An antibody Fv against a two-component transcriptional regulator

A leucine near the start of the target chain offered a binder two things at once: a strand backbone available for hydrogen bonding, and a nonpolar side chain in the company of two phenylalanines. The target was a two-component transcriptional regulator from Pseudomonadota, or possibly one domain of it.

Target sequence: MDTLTLDPSSHRVTVDGEALEMGPTEFRLLHFFMTHPERVYSRSQLLDRVWGRNTYVEERTVDVHILRLRKVLAPSGCDRFVQTVRGAGYRFSLQA

Starting Fv: VH: QVQLVESGGGVVRPGRSLRLSCAASGFTFKNFRMNWVRQAPGKGLEWVAYINLSGDEKYYRDSVKGRFTISRDDSKNTLYLQMNSLRTEDTAVYYCARMNRVVNTRVGYFDNFDVWGLGTTVTVSS VL: DIVMTQSPLSLSVTPGEPASISCRSSQSLLHSNGLNYLDWYLQKPGHSPQLLIYLASKRFSGVPDRFSGSGSGTEYTLKISRVEAEDVGVYYCMQNFQFPLTFGQGTKLEIK

Backbone model:
């Protein structure tokens, strides 16, 4: 199992020490998930927490960035930590 | 480039209030947990208060609970410490400190104080 | 509260010679995840503290390799293999295992 590490001070995400490249929105989304694991967040909650209040971004934009985040994580298998909870939203879980 | 600058210190009588500010620059303030650490004249370092990213989790040393309030305003990149009912033992240089939390799926997380402010002096005397 | 005790509280070292500072905690800082939650800070005269070592043994970015940390559980040591003039100041250990966060009393390092 690959070890996923996120370091806010260096803006770095690694799997077993090897850097992963991702866009700024994917980094913020992953940072939020990894600091609030095992909790389900709705699209509206993620929009508020990751994009911020007073944005005119549609809730389904969250789905686009979840897909992009999973794509970046997929070669390592760490995409399994970013889970869809049907009818409720998304969760970051180490129980994957 | 990364910098924390405290202000709001001064000389006050016991029982009075002060509000400290810590201006952050050169980094994304909202991504970091923040702390206040103080140092009485000629003494060691003493942790005072902690605030998480959203501001909904705060911890205080026992001697300041109920008197001090830590808060943050991410739109202004500023950390605050409201100090009420000041006592002479609160006399110190107050530092704000950035807490970097590195998160790792195997071990969980670990924190360290990787950036410190310049300090502001609070003197409480009659 | 976890009490942190440093030894010695003061030391004077000839440049180029080694220095060693001990830190003891009143309870174990070894977490079930295998990490020791003990950090070392240096406060140079007239300056704010700066991070040297985290997780007992890991050097912070930019810290010279003459600084090393070791220990586990309740006993920790900071070593400087060859003391330089720029190393003067007060060294603090700190536990980051649980709130309230607590520091040792400090060890003042001077040059002979």
């Amino acid at each position: 199992m690959d070890t996923l590490t996120l370091d806010p001070s260096s803006h770095r995400v690694t799997v077993d020490g090897e850097a992963l490249e991702m866009g700024p929105t994917e980094f913020r989304l992953l940072h939020f998930f990894m600091t609030h694991p095992e909790r389900v967040y709705s699209r509206s909650q993620l929009l508020d927490r990751v994009w911020g209040r007073n944005t005119y971004v549609e809730e389904r934009t969250v789905d686009v960035h979840i897909l992009r985040l999973r794509k970046v994580l997929a070669p390592s298998g760490c995409d399994r930590f970013v889970q869809t909870v049907r009818g409720a939203g998304y969760r970051f879980s180490l129980q994957a | 480039q990364v910098q924390l600058v405290e202000s709001g210190g001064g000389v006050v009588r016991p029982g009075r209030s002060l509000r400290l500010s810590c201006a952050a620059s050169g980094f994304t303030f909202k991504n970091f947990r923040m702390n206040w650490v103080r140092q009485a004249p000629g003494k060691g370092l003493e942790w005072v208060a902690y605030i998480n990213l959203s501001g909904d989790e705060k911890y205080y040393r026992d001697s300041v609970k109920g008197r001090f309030t830590i808060s943050r305003d991410d739109s202004k990149n500023t950390l605050y410490l409201q100090m009420n009912s000041l006592r002479t033992e609160d006399t110190a240089v107050y530092y704000c400190a950035r807490m970097n939390r590195v998160v790792n799926t195997r071990v969980g997380y670990f924190d360290n104080f990787d950036v410190w402010g310049l300090g502001t002096t609070v003197t409480v005397s009659s | 509260d976890i009490v942190m005790t440093q030894s010695p509280l003061s030391l004077s070292v000839t440049p180029g010679e080694p220095a060693s500072i001990s830190c003891r905690s009143s309870q174990s800082l070894l977490h079930s995840n295998g990490l020791n939650y003990l950090d070392w800070y240096l406060q140079k005269p007239g300056h704010s503290p700066q991070l040297l070592i985290y997780l007992a043994s890991k050097r912070f970015s930019g810290v010279p390799d003459r600084f090393s940390g070791s220990g586990s559980g309740t006993e920790y040591t900071l070593k400087i293999s060859r003391v330089e003039a720029e190393d003067v100041g007060v060294y603090y250990c700190m536990q980051n295992f649980q709130f309230p966060l607590t520091f040792g009393q400090g060890t003042k390092l001077e040059i002979k």

Every statement about binding here came from a prediction, and the structures too were computed rather than measured. HC and LC denote the antibody's heavy and light chains, numbered sequentially along each chain shown. Each variant was built on and compared with the reference, the best design up to that point.

In the starting model, HC CDR-H3 ran alongside a target strand, with HC V103 and T105 making backbone hydrogen bonds to target L6 and L4, respectively. HC N100 hydrogen-bonded to target D7 and S9. From CDR-H1, HC N31 rested on target H31, and HC F32 on target P8 and S9.

Carrying HC T105L, the binder formed a predicted interaction that roughly matched that of the reference. Threonine had sat against target L4, F81, F92 and L94, its hydroxyl bonded to the L4 backbone. Leucine gave up that side-chain bond, kept the rest and reached target M34, while HC V107 and F110 met target M1. The extra packing may have offset the lost bond. The reference was unchanged.

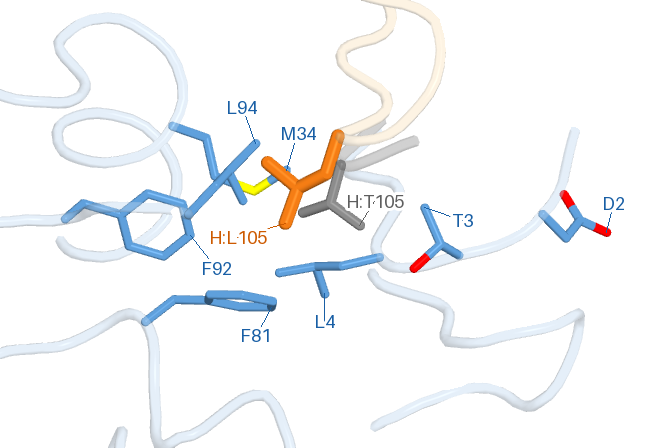
HC T105L, with the old side chain in gray, the new one in orange, and target residues including L4, M34, F81, F92 and L94 in blue. Only one of the repeated predictions is pictured each time, with dashes for its possible hydrogen bonds; the text goes by what most predictions agree on, which may be fewer bonds.

Between the reference and the CDR-H3 variant HC R101V, the better predicted binder was the reference. Arginine had only grazed target L6 and P8, yet with valine the complex could not be modelled reliably. Such light contacts did not explain the loss, though the arginine might have supported the shape of the loop.

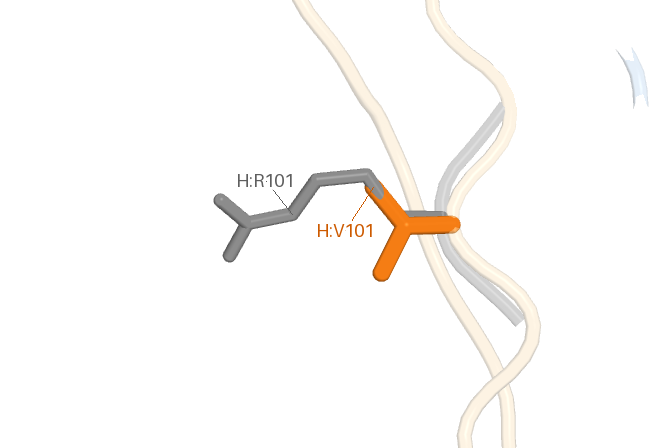
HC R101V, with no target residue near enough to be drawn.

Predicted binding after HC N31P/R101W was much weaker. HC N31 had leaned on target H31, and HC R101 had brushed target L6 and P8; their replacements could not be placed with confidence. Proline restricts the backbone and tryptophan needs room, so either could have distorted its loop, but their effects were not separable.

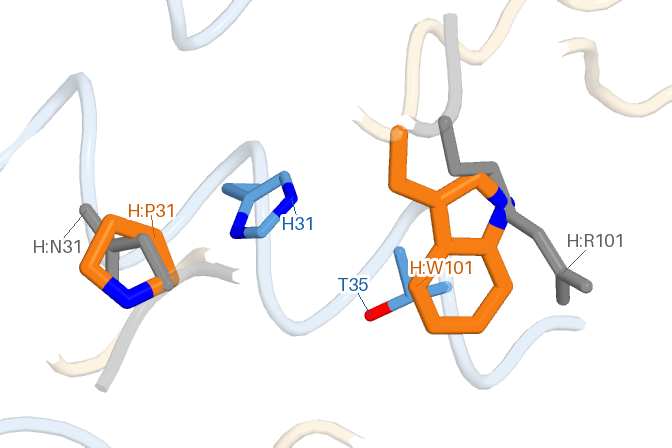
HC N31P/R101W, shown with target H31 and T35.

Against the reference, the HC N100H/V103L variant lost heavily on predicted affinity. HC N100 had supplied hydrogen bonds to target D7 and S9, while HC V103 had paired with target L6 and touched M34. No dependable bound structure emerged. Histidine may have failed to reproduce the amide's bonding geometry, or leucine may have suited the strand pairing less well than beta-branched valine.

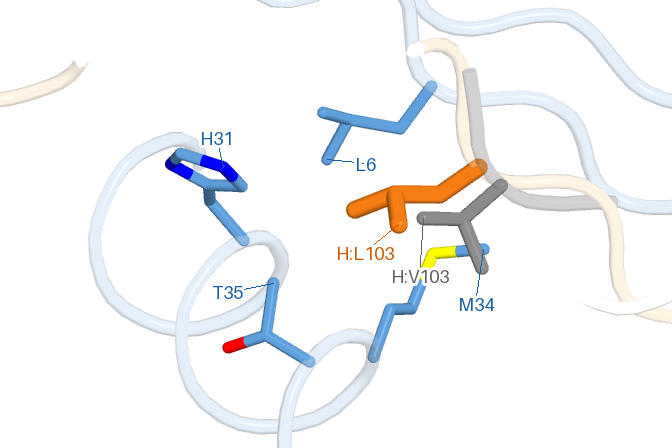
The HC V103L substitution beside target L6, H31, M34 and T35.

The computed verdict on HC N31F was a probable gain in affinity. Asparagine had contacted only target H31, whereas phenylalanine spread across F27, R28 and H31 on the target helix. Aromatic rings and the aliphatic stem of an arginine offer a fairly nonpolar surface, which plausibly preferred a hydrophobic partner to a polar amide. This variant became the reference.

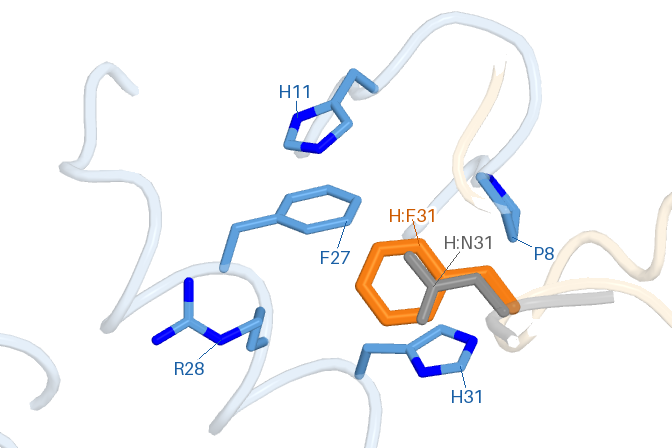
HC N31F among target P8, H11, F27, R28 and H31.

Carrying HC N104Q, the binder was predicted to bind worse than the reference. In the reference model, this asparagine lay against target T3. The longer glutamine instead contacted target T5 and hydrogen-bonded to it, so the contacts alone did not explain the loss. A new hydrogen bond need not repay the cost of ordering and desolvating a flexible side chain.

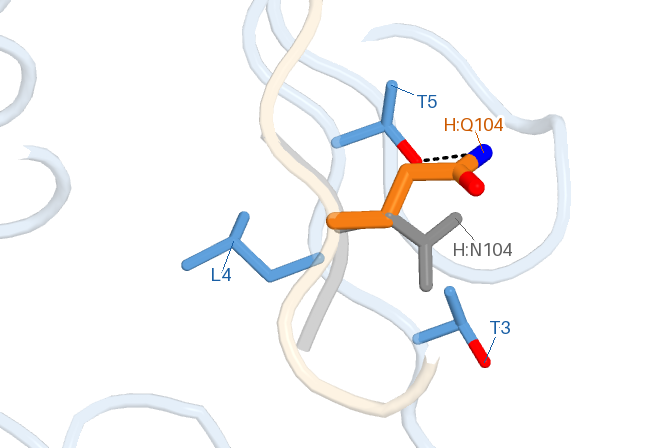
HC N104Q alongside target T3, L4 and T5.

With HC V102W, the modelled interaction was far weaker than that of the reference. Valine had rested against target D7, immediately before the paired stretch of CDR-H3. The tryptophan variant gave no trustworthy binding arrangement. A reasonable inference was that the indole was too large for a place where the two chains approached so closely.

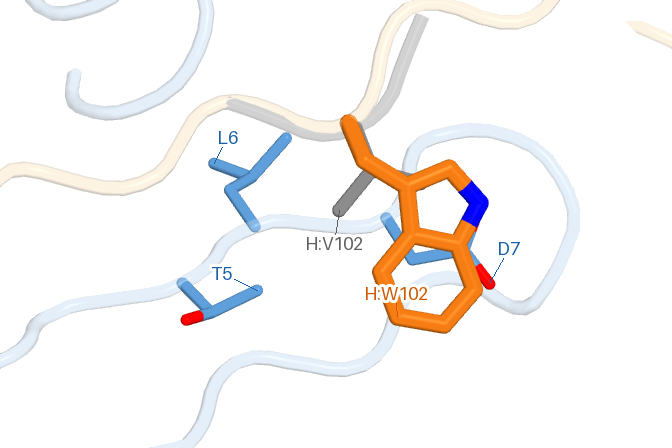
HC V102W next to target T5, L6 and D7.

Of the reference and the HC T105N/R106Q variant, the reference was by far the better predicted binder. HC T105 had occupied the patch formed by target L4, F81, F92 and L94, while HC R106 had only skimmed target T3. The variant's position on the target was uncertain. An amide would be a poor partner for that hydrophobic patch, although removing the arginine could also have contributed.

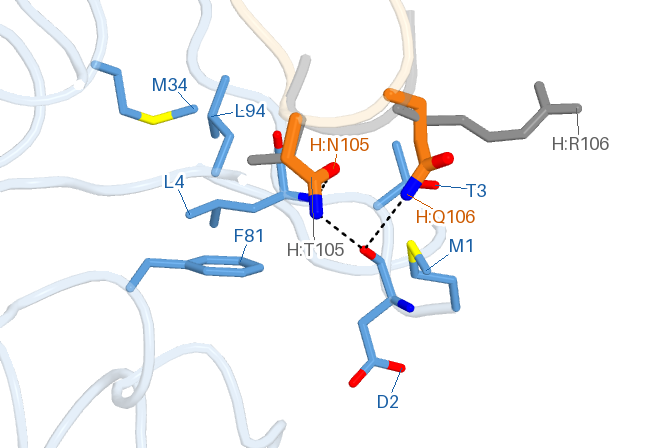
HC T105N/R106Q with target residues including T3, L4, F81 and L94.

After HC F32L/R98K, computed binding was much weaker. The HC F32 ring had covered target P8 and S9, and HC R98, at the base of CDR-H3, had made marginal contact with S9. The new contacts could not be assigned reliably. Losing aromatic packing against proline was one possible cause, and altered support for CDR-H3 was another.

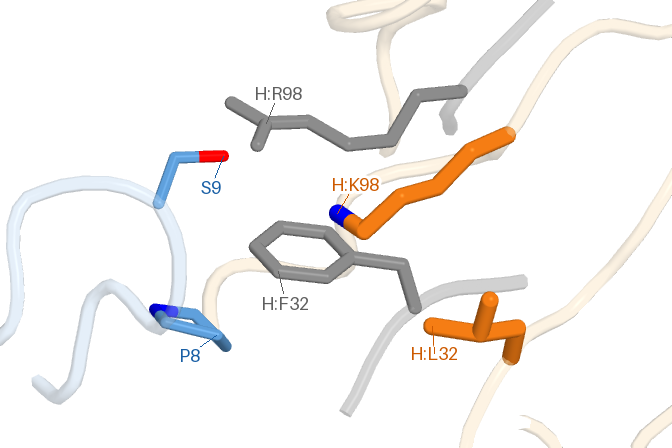
HC F32L/R98K near target P8 and S9.

Compared with the reference, HC F32W lost on predicted affinity. Tryptophan kept the contact with target P8 but not with S9. HC D114 gained packing and a hydrogen bond at target S9, but HC N100 lost a hydrogen bond to that serine, and HC F31 lost contact with target F27. The larger ring seemed to unsettle its neighbours, so phenylalanine stayed.

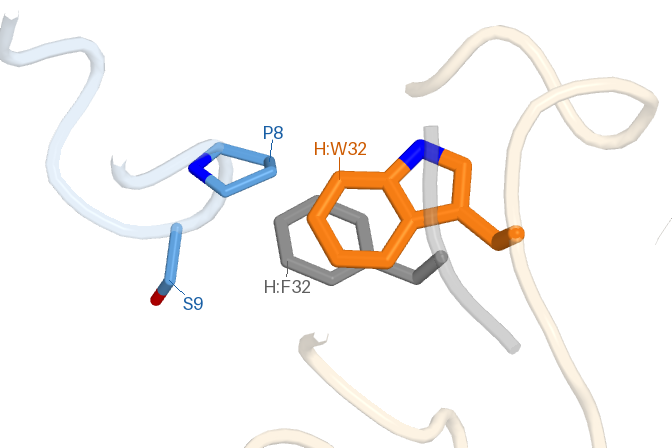
HC F32W beside target P8 and S9.

For HC F31Y, the prediction was a probable loss of affinity. Tyrosine still lay on target R28 and H31 but no longer met F27. Since the two side chains differ only by a hydroxyl, the likely difficulty was accommodating a polar group on this largely nonpolar part of the helix.

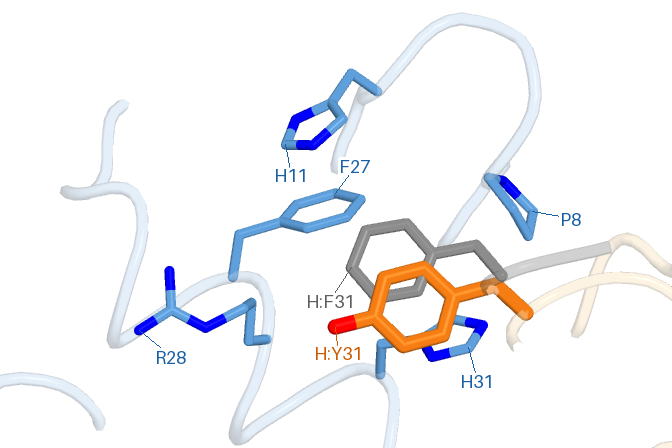
HC F31Y among target P8, H11, F27, R28 and H31.

Carrying HC V102T, the binder was expected to bind worse than the reference. Both residues sat against target D7, so no change of partner accounted for the result. Threonine has nearly the shape of valine, with a hydroxyl in place of a methyl, and that hydroxyl may have been partly buried without a compensating hydrogen bond.

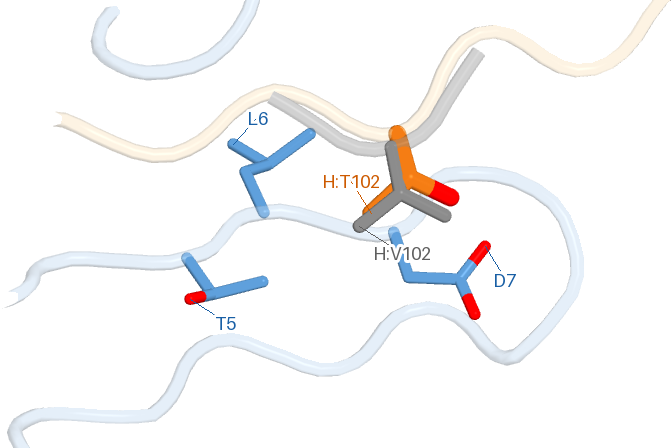
HC V102T next to target T5, L6 and D7.

With HC K30D in CDR-H1, the binder formed a predicted interaction far stronger than that of the reference. Lysine had made no lasting contact with the target, whereas aspartate formed a salt bridge with target R28. The substitution both added that bridge and removed a positive charge near the arginine, so relief of repulsion could have supplied much of the gain. This variant, which retained HC F31, became the reference.

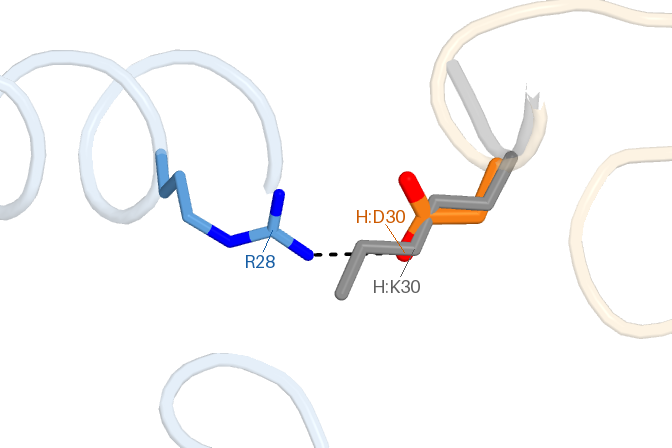
HC K30D with target R28.

Between the reference and HC D30A/T105D, the predictions favored the reference by a wide margin. Alanine lost the salt bridge to target R28. HC D105 kept the hydrogen bonds to target L4 and touched T3, L4 and F81, but lost F92 and L94. Placing a carboxylate in a hydrophobic patch was probably costly, though this pair did not isolate either substitution.

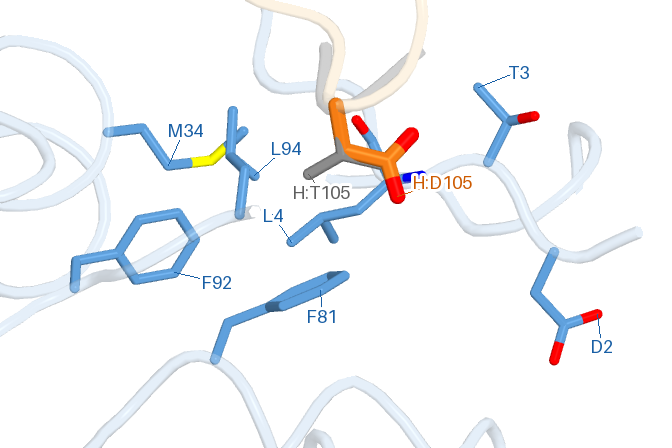
The HC T105D substitution with target residues including T3, L4, F81, F92 and L94.

Predicted binding after HC F31L was about the same. Leucine retained the contact with target H31 while giving up F27 and R28. Taken with the poorer showing of asparagine and tyrosine, this suggested that nonpolar character mattered more here than aromaticity or reach. The reference kept phenylalanine.

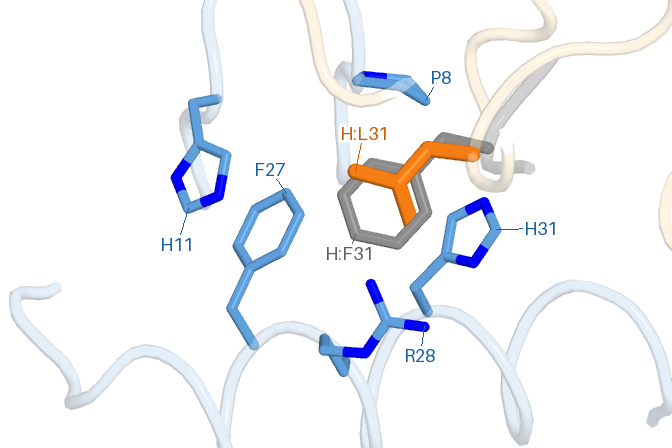
HC F31L among target P8, H11, F27, R28 and H31.

Against the reference, the HC R33Y/S54E variant won on predicted affinity. Neither original residue had held a consistent target contact. HC E54, in CDR-H2, formed a salt bridge with target R49 and both lay against and hydrogen-bonded to H36. HC Y33, in CDR-H1, lightly touched target T35, and HC V103 gained packing against target L6. The glutamate had the more visible role, but removing an arginine near a basic surface might also have helped, so neither earned sole credit. Both substitutions entered the reference.

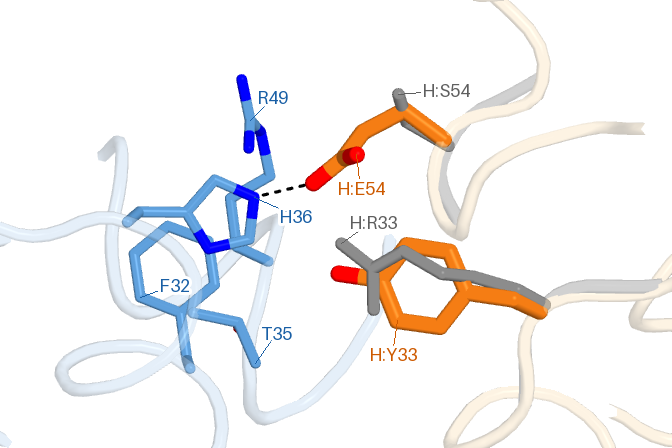
HC R33Y/S54E with target F32, T35, H36 and R49.

The computed reading of HC T105V was that it probably made no real difference. Valine kept the backbone pairing with target L4 and the contacts with L4, F81, F92 and L94, added T3, and lacked the hydroxyl's hydrogen bond. Nearby, HC N104 traded packing on target T3 and T5 for a hydrogen bond to T5, and HC V103 lost its packing on target L6. As with leucine, the hydroxyl appeared dispensable when the patch stayed covered. Threonine was retained.

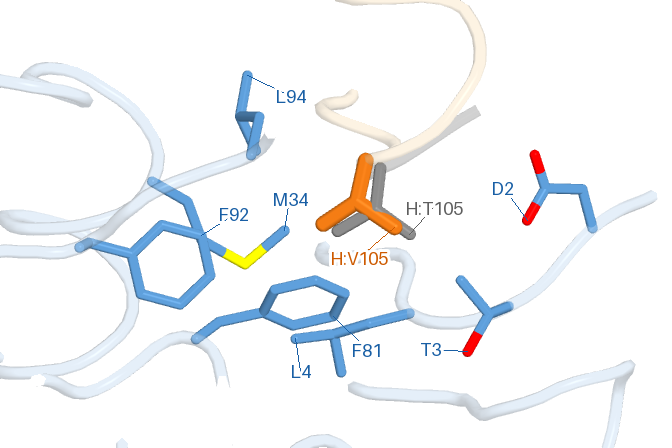
HC T105V with target residues including T3, L4, F81, F92 and L94.

Carrying HC D30Q, the binder was predicted to bind much like the reference. Glutamine made only glancing contact with target R28, and the salt bridge disappeared at little apparent cost. The earlier gain at this position therefore probably owed more to removing lysine than to forming an ion pair. Aspartate stayed in the reference.

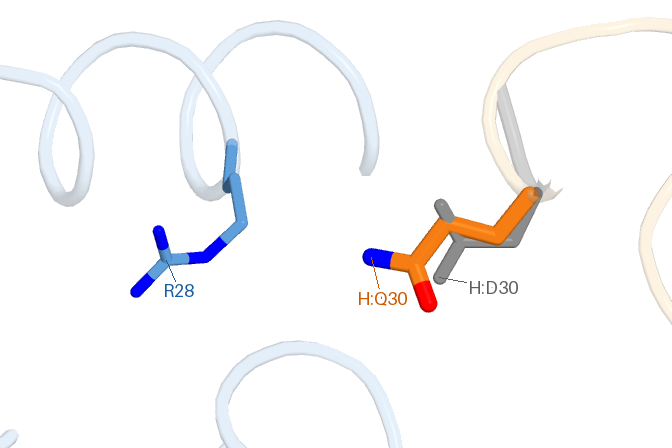
HC D30Q with target R28.

The best design overall carried HC K30D/N31F/R33Y/S54E with an unchanged LC. It was predicted to bind far better than the starting Fv, and its interface was modelled with confidence.

Final Fv: VH: QVQLVESGGGVVRPGRSLRLSCAASGFTFDFFYMNWVRQAPGKGLEWVAYINLEGDEKYYRDSVKGRFTISRDDSKNTLYLQMNSLRTEDTAVYYCARMNRVVNTRVGYFDNFDVWGLGTTVTVSS VL: DIVMTQSPLSLSVTPGEPASISCRSSQSLLHSNGLNYLDWYLQKPGHSPQLLIYLASKRFSGVPDRFSGSGSGTEYTLKISRVEAEDVGVYYCMQNFQFPLTFGQGTKLEIK

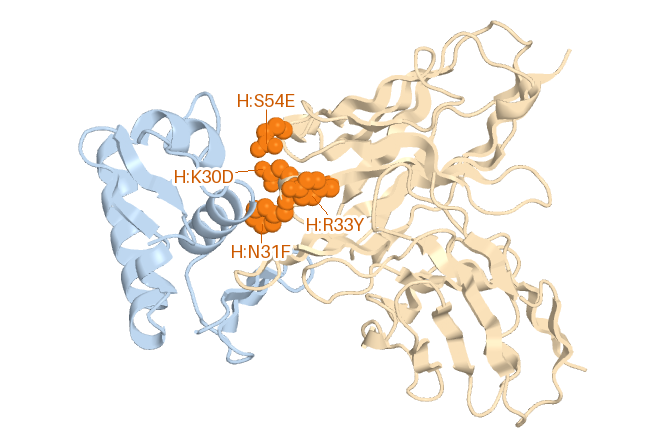
The whole final complex, with the target in pale blue, the binder in pale orange, and the side chains that differ from the start as orange spheres.

The predictions favored a binder whose CDR-H3 paired with the backbone of target L4 and L6 through HC T105 and V103, with HC N100 bonded to target D7 and S9. At HC 105, threonine, valine and leucine served about equally on the patch around target F81, F92 and L94, while asparagine and aspartate appeared only in double variants that fared much worse. HC 102 did best with small, nonpolar valine, and both tryptophan and threonine were disfavored. Arginine was preferred to valine at HC 101, and asparagine to glutamine at HC 104.

Around that strand, the predictions favored phenylalanine over the bulkier tryptophan at HC 32, against target P8 and S9, and phenylalanine or leucine over more polar residues at HC 31, against target H31. They also favored less positive charge facing the target's arginines: aspartate or glutamine in place of lysine at HC 30, near target R28, and HC E54 together with Y33, near target T35, H36 and R49.